Student: The target is the bacteriophage T5 Orf172 DNA-binding domain-containing protein from Pricia sp., or possibly one domain of it: MVYYLYIINCVGTDYYKIGVSDRPKSRVVTLQTGCPYCLELVKKYAFKTKLEAYAAEAVTHRVLNDHLVHGEWFKLKYFKLIRWEHITKGNRQQKEYAYRARLLSQQ

The starting design is a 76-residue minibinder: MSKEEQEKIIQELKNRFARVLDLIKNSKDRAKVISTAAGLVSMIDFDAEHFPEVRERALAIKAKVHKNMNAYFDAQ

Co-folded model of the target and the binder:
Amino acid sequence: MVYYLYIINCVGTDYYKIGVSDRPKSRVVTLQTGCPYCLELVKKYAFKTKLEAYAAEAVTHRVLNDHLVHGEWFKLKYFKLIRWEHITKGNRQQKEYAYRARLLSQQ
Amino acid sequence: MSKEEQEKIIQELKNRFARVLDLIKNSKDRAKVISTAAGLVSMIDFDAEHFPEVRERALAIKAKVHKNMNAYFDAQ
């Protein structure tokens, strides 16, 4: 099963929703019923596990916290300049290196 | 890898899994629960890749982490 970190835009505005779903297109349809703006799915990033998707969401929300409006909605004036792949993928290799170094130092 | 070294690795992973379970039950800090579980999975992936003697046992713990985290997310 594949889980997505998705980014939805209120078309014509700088407002974006960043969340997790296994069906981001269906999520847009659900959200549309309560929103006067046309909603568009503008990015999705696939993960093999829920944990990886929600971890990416948590990092992304933390990085963008200064732009939080409320809930999971953000005002992102410079959306096109954000390096989304860098934020959402994290630095997995550094974590593995730090763990190995600590393990070996305990001899 | 000696049997003692194998058991040391597995016991550390079990201790960290117990901490994840405790955070699931008792913590109000969702980000801390998620980051602790993700860190444990990363440690398990490293151990399974580099220490074949513990791979099967480490991957069993990883499966339990995902099972419990999936339940955690579904309860939200």
């Amino acid at each position: 099963m594949v889980y997505y970190l998705y980014i939805i835009n209120c078309v014509g505005t700088d407002y974006y929703k960043i969340g997790v779903s296994d069906r981001p297109k269906s999520r847009v349809v659900t959200l549309q019923t309560g929103c006067p703006y046309c909603l568009e799915l503008v990015k999705k990033y696939a993960f093999k596990t829920k944990l990886e998707a929600y971890a990416a969401e948590a990092v992304t929300h933390r990085v963008l916290n200064d732009h939080l409006v409320h809930g999971e909605w953000f005002k992102l004036k410079y959306f096109k300049l954000i390096r989304w792949e860098h934020i959402t993928k994290g630095n997995r290799q550094q974590k593995e290196y730090a763990y190995r170094a600590r393990l070996l130092s305990q001899q | 890898m000696s049997k003692e070294e194998q058991e040391k690795i597995i016991q550390e992973l079990k201790n960290r899994f117990a901490r994840v379970l405790d955070l699931i039950k008792n913590s109000k800090d969702r980000a801390k629960v998620i980051s602790t579980a993700a860190g444990l999975v990363s440690m398990i992936d490293f151990d399974a890749e580099h220490f074949p003697e513990v791979r099967e046992r480490a991957l069993a713990i990883k499966a339990k982490v995902h099972k419990n985290m999936n339940a955690y997310f579904d309860a939200q």

Where do they meet?

Tutor: Binder I34 and A37 in helix 2, with H66, M69 and F73 in helix 3, cover a patch around target L51 and Y54, while binder D74 forms a salt bridge with target K50. Binder I9 and R16 in helix 1, with M43, F46 and D47 in helix 2, face the target stretch from Y99 to L103. All structures and outcomes here are a prediction model's view, not laboratory measurements.

Student: What does R16→M do in helix 1?

Tutor: It scores below the starting design. R16 sits near the like charge of target R102, so a neutral methionine might seem helpful, yet the candidate cannot be placed reliably on the target. The contacts don't explain why.

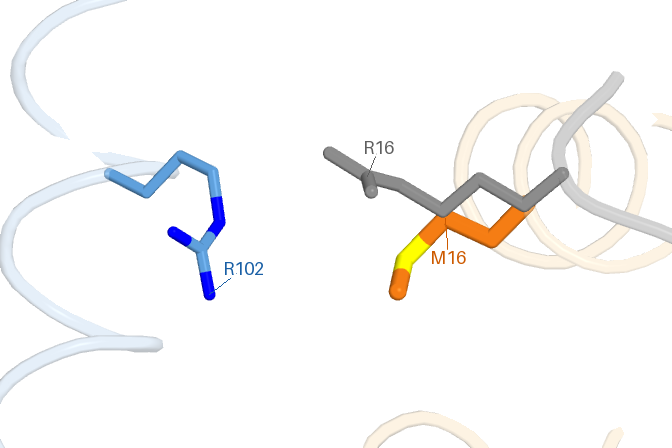
R16→M near target R102, with the old side chain gray, the new one orange and target residues blue. These views use one predicted model apiece and draw its polar contacts as dashes; only those that persist from model to model count as bonds in the text.

Student: And R16→Y?

Tutor: The modelled interface deteriorates. Tyrosine also removes the positive charge beside target R102, and again the binder's placement becomes uncertain. Arginine may contribute something that neither replacement supplies.

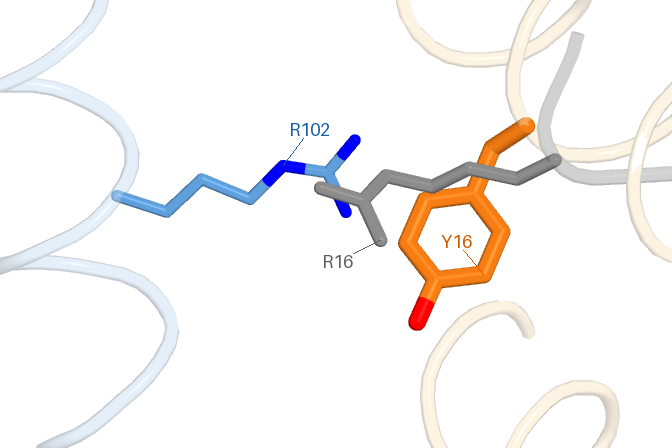
R16→Y beside target R102.

Student: How about D22→S + S42→A, in helices 1 and 2?

Tutor: The modelled interface improves, and this becomes the running best. Position 22 has no stable target contact either way. S42 grazes target R92 and E96, whereas A42 rests against target K95 as the binder shifts. A methyl group may suit lysine's hydrocarbon stem, but neither mutation can be credited alone.

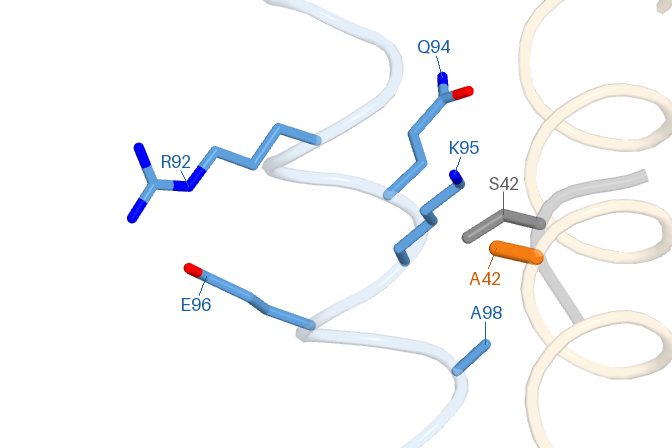
S42→A among target R92, K95 and E96.

Student: What happens with I34→V in helix 2?

Tutor: It scores about level with the running best and is not kept. Valine is a carbon smaller but meets target Y54 and A55 just as isoleucine does, so either branched hydrophobic side chain seems adequate.

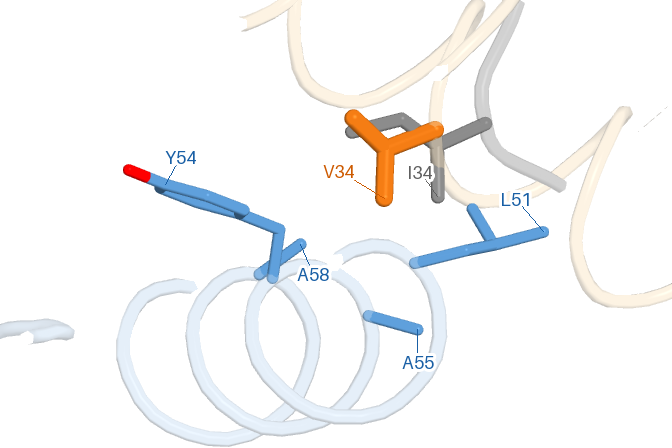
I34→V facing target Y54 and A55.

Student: What about F46→M + F73→Y, in helices 2 and 3?

Tutor: That is a far poorer predicted binder, with no dependable pose. In the running best, F46 lies against target Y99 and R102, and F73 against target K50, L51 and Y54. Losing the first ring or adding a polar hydroxyl to the second could each be responsible.

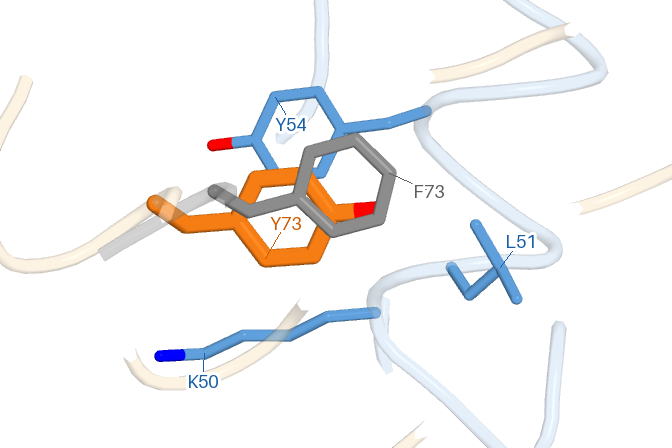
F73→Y by target K50, L51 and Y54.

Student: And F73→W by itself?

Tutor: It is expected to reduce affinity sharply. Phenylalanine's fit against target K50, L51 and Y54 gives way to an uncertain placement. Tryptophan is aromatic too, so the patch probably cares about size and shape as well.

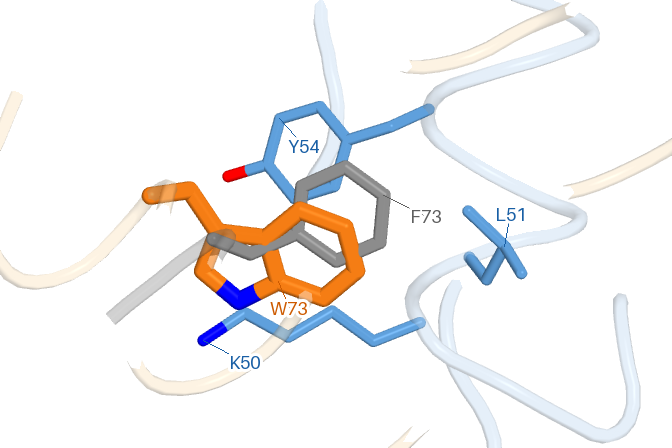
F73→W with target K50, L51 and Y54.

Student: How does N70→E fare in helix 3?

Tutor: It scores below the running best. N70 only brushes target K50. Glutamate could in principle pair with that lysine, but the prediction settles on no clear arrangement, so nothing supports such a bridge.

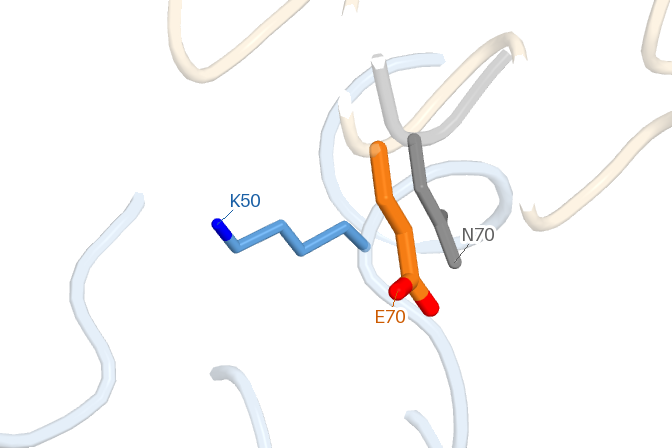
N70→E near target K50.

Student: What of G39→A + D74→Y, in helices 2 and 3?

Tutor: The modelled interface deteriorates, and the pose becomes doubtful. G39 has a glancing contact with target Q94, while D74 pairs with target K50. Tyrosine cannot preserve that salt bridge, a plausible cost, although the added methyl at 39 may also matter.

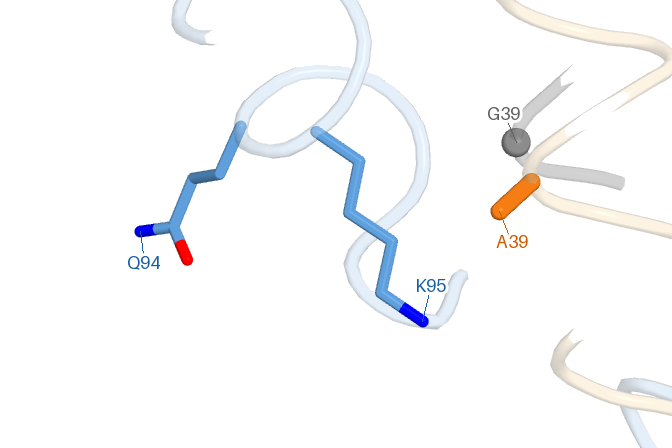
G39→A beside target Q94 and K95.

Student: And E12→K + F73→Q, in helices 1 and 3?

Tutor: This candidate scores far below the running best and cannot be positioned with confidence. Lysine reverses the charge that lets E12 form a salt bridge with target R102. Glutamine puts a polar amide where F73 covers target K50, L51 and Y54. Either could hurt.

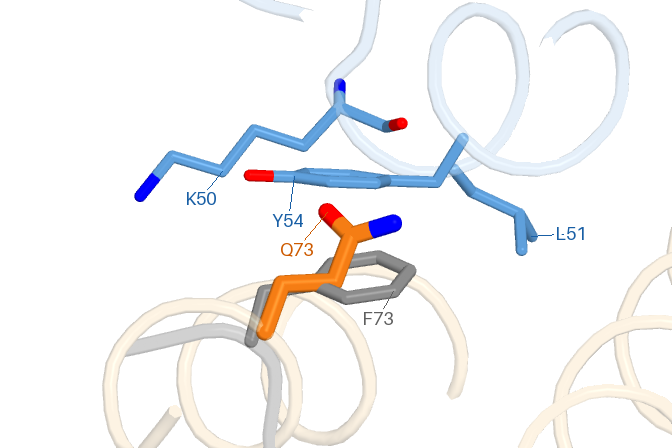
F73→Q laid onto the earlier design's pose, with target K50, L51 and Y54.

Student: What comes of E12→Y + F46→Y?

Tutor: It is a poorer predicted binder. At 12, the salt bridge with target R102 dwindles to a faint touch. Y46 still meets target Y99 but loses phenylalanine's contact with R102. A looser hold on that arginine may be the cause, though the mutations cannot be separated.

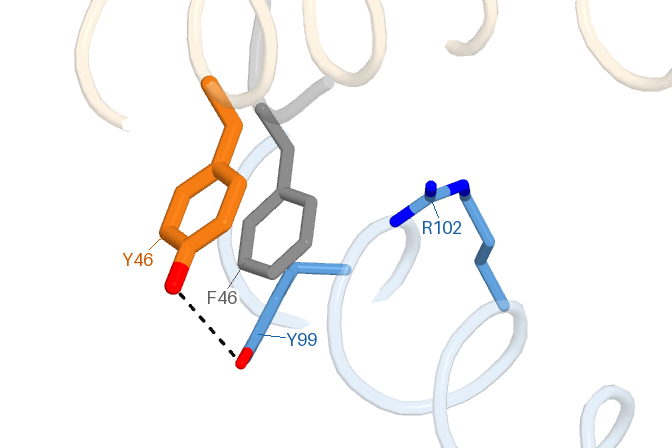
F46→Y facing target Y99 and R102.

Student: How about A42→V + H66→R, in helices 2 and 3?

Tutor: The modelled interface deteriorates greatly, leaving no trustworthy pose. A42 sits against target K95, and H66 against target T49 and L51. Branched valine might crowd the first spot, or long, charged arginine might fit the second badly.

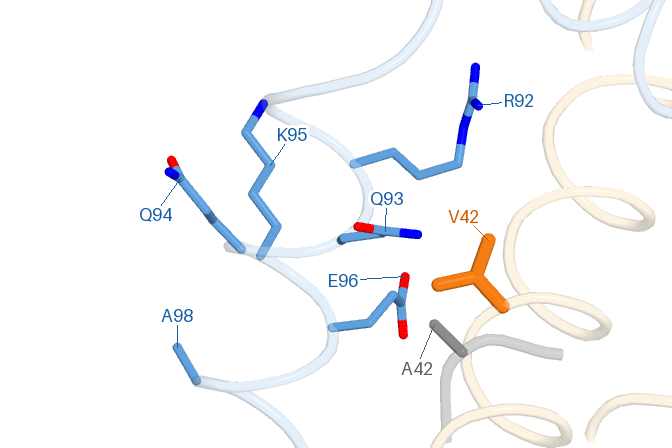
A42→V amid target R92, Q94, K95 and A98.

Student: What does I9→P do in helix 1?

Tutor: It is expected to enhance affinity greatly, and becomes the running best. The contacts don't account for this: I9 only skims target R102, and P9 has no lasting target contact. Proline tends to bend or break helices, so it may reshape helix 1, but that is conjecture.

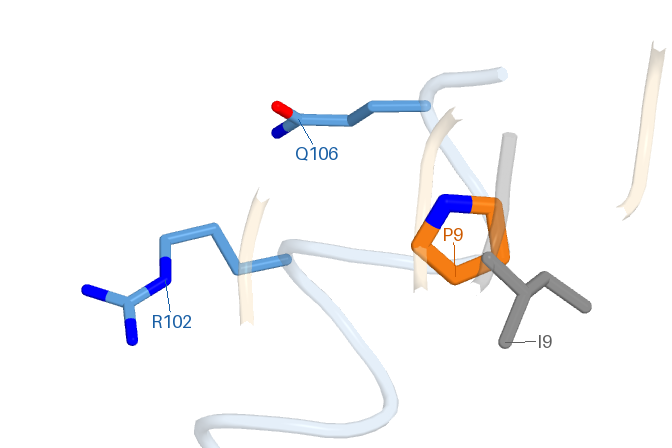
I9→P with target R102 and Q106.

Student: And A38→W + N70→Y, in helices 2 and 3?

Tutor: The pair scores far below the running best. A38 lightly touches target L51 and A55, whereas W38 presses against target L51, E52 and Q94. Y70 turns a marginal contact with target K50 into packing and a hydrogen bond to its backbone. However, the binder shifts, so the added bulk may gain local contacts at the expense of the overall fit.

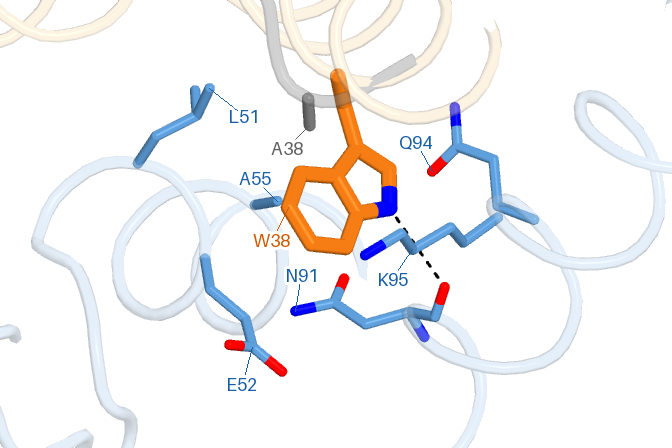
A38→W among target L51, E52, A55 and Q94.

Student: What happens with F46→D + F73→M?

Tutor: It is a much poorer predicted binder. F46's contact with target Y99 is lost, and D46 merely grazes target K95. M73 keeps phenylalanine's partners, target K50, L51 and Y54, but the pose moves. Broad, flat rings probably suit these surfaces better, though the blame cannot be divided.

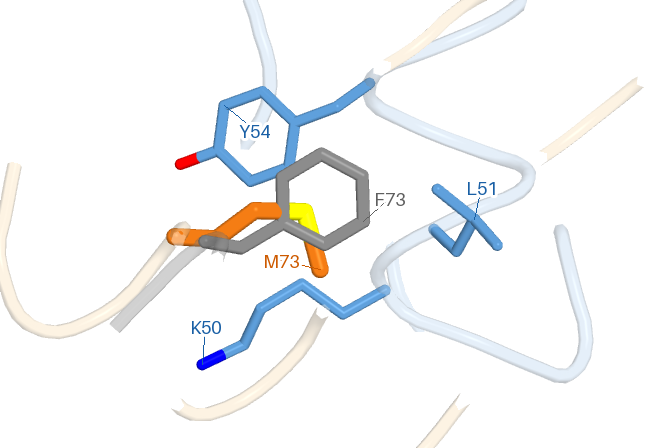
F73→M against target K50, L51 and Y54.

Student: What about M43→I in helix 2?

Tutor: Predicted affinity is essentially unchanged, so the running best stays. M43 hardly reaches target R102, while I43 nestles against target A98 and R102. The closer contact brings no evident gain.

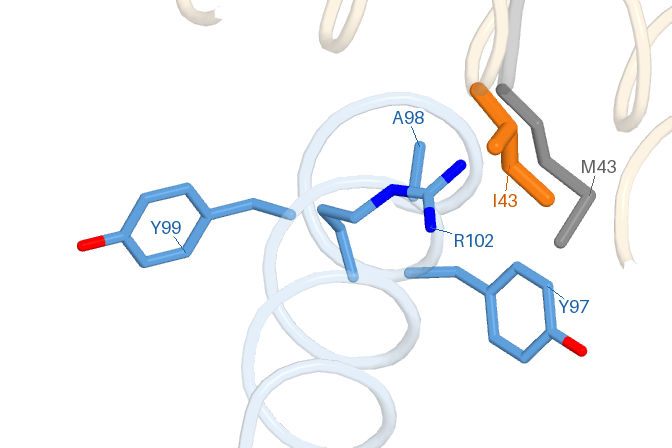
M43→I near target A98, Y99 and R102.

Student: And M43→V + A71→K, in helices 2 and 3?

Tutor: The modelled interface holds about steady, and neither is kept. V43 also replaces methionine's light touch with packing against target A98 and R102. Position 71 makes no consistent target contact as alanine or lysine, which may be why a charge is tolerated.

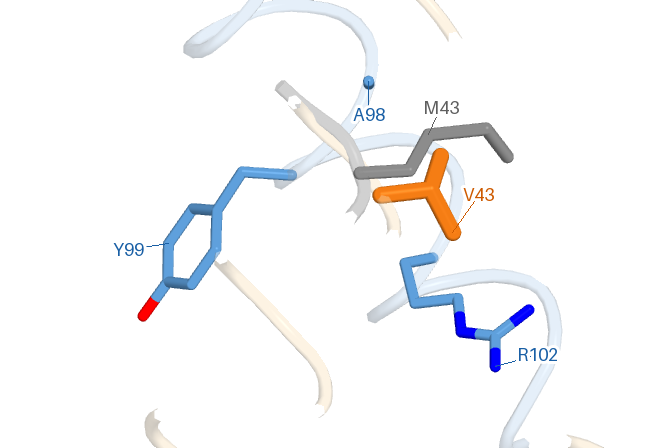
M43→V beside target A98, Y99 and R102.

Student: How does S35→L + M43→I fare, both in helix 2?

Tutor: It scores above the running best and replaces it. S35 has no regular partner, but L35 reaches target A55 and A58, small nonpolar residues that a leucine can cover. Here I43, like methionine, only brushes target R102. Since M43→I alone makes little difference, leucine probably supplies the gain.

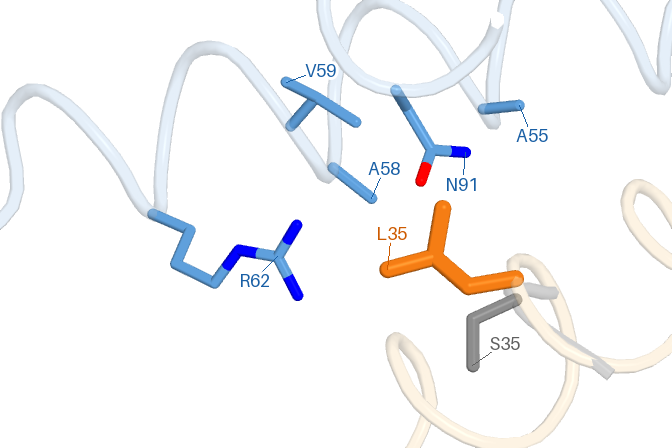
S35→L facing target A55, A58, V59 and R62.

Student: What of F46→V + F51→W, in helix 2 and the following loop?

Tutor: They are expected to reduce affinity severely. Binder F46 lies against target Y99 and binder F51 against target Q106, whereas the candidate has no reliable placement. Valine may be too short or tryptophan too large.

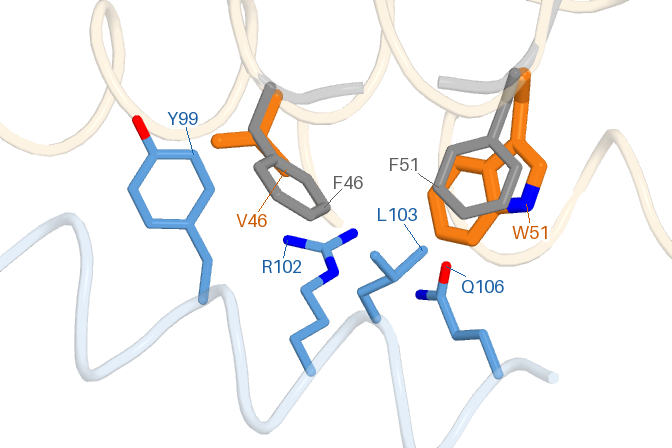
F46→V + F51→W laid onto the earlier design's pose, with target Y99, R102, L103 and Q106.

Student: Which design is best overall?

Tutor: The one carrying I9→P + D22→S + S35→L + S42→A + M43→I. It is a far better predicted binder than the start, and its interface is modelled with confidence.

Its sequence is: MSKEEQEKPIQELKNRFARVLSLIKNSKDRAKVILTAAGLVAIIDFDAEHFPEVRERALAIKAKVHKNMNAYFDAQ

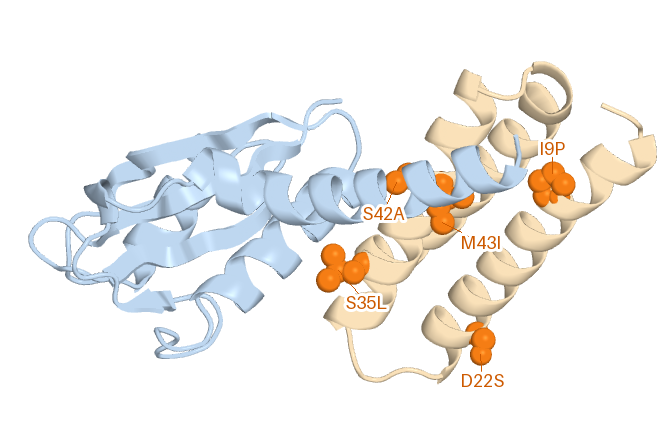
The whole final complex, with the target pale blue, the binder pale orange and side chains that differ from the start as orange spheres.

Student: So what does this target want from a binder?

Tutor: The predictions favor largely nonpolar cover over target L51, Y54, A55 and A58. The binder supplies isoleucine or valine at 34, leucine at 35, and A37, H66, M69 and F73. Elsewhere, binder F46 meets target Y99 and binder F51 meets target Q106. Acidic side chains answer the target's positive charges: E12 and D47 pair with target R102, and D74 with target K50.

Within the binder, the predictions also favor proline at 9, for unclear reasons, and S22 together with A42, while 43 accepts methionine, isoleucine or valine. They argue against tryptophan at 73, methionine or tyrosine at 16, glutamate at 70, and large rings at 38 and 70 together. Every candidate that replaces E12, F46, F73 or D74 scores lower, though mostly in paired mutations, so the cautious choice is to keep those phenylalanines and salt bridges.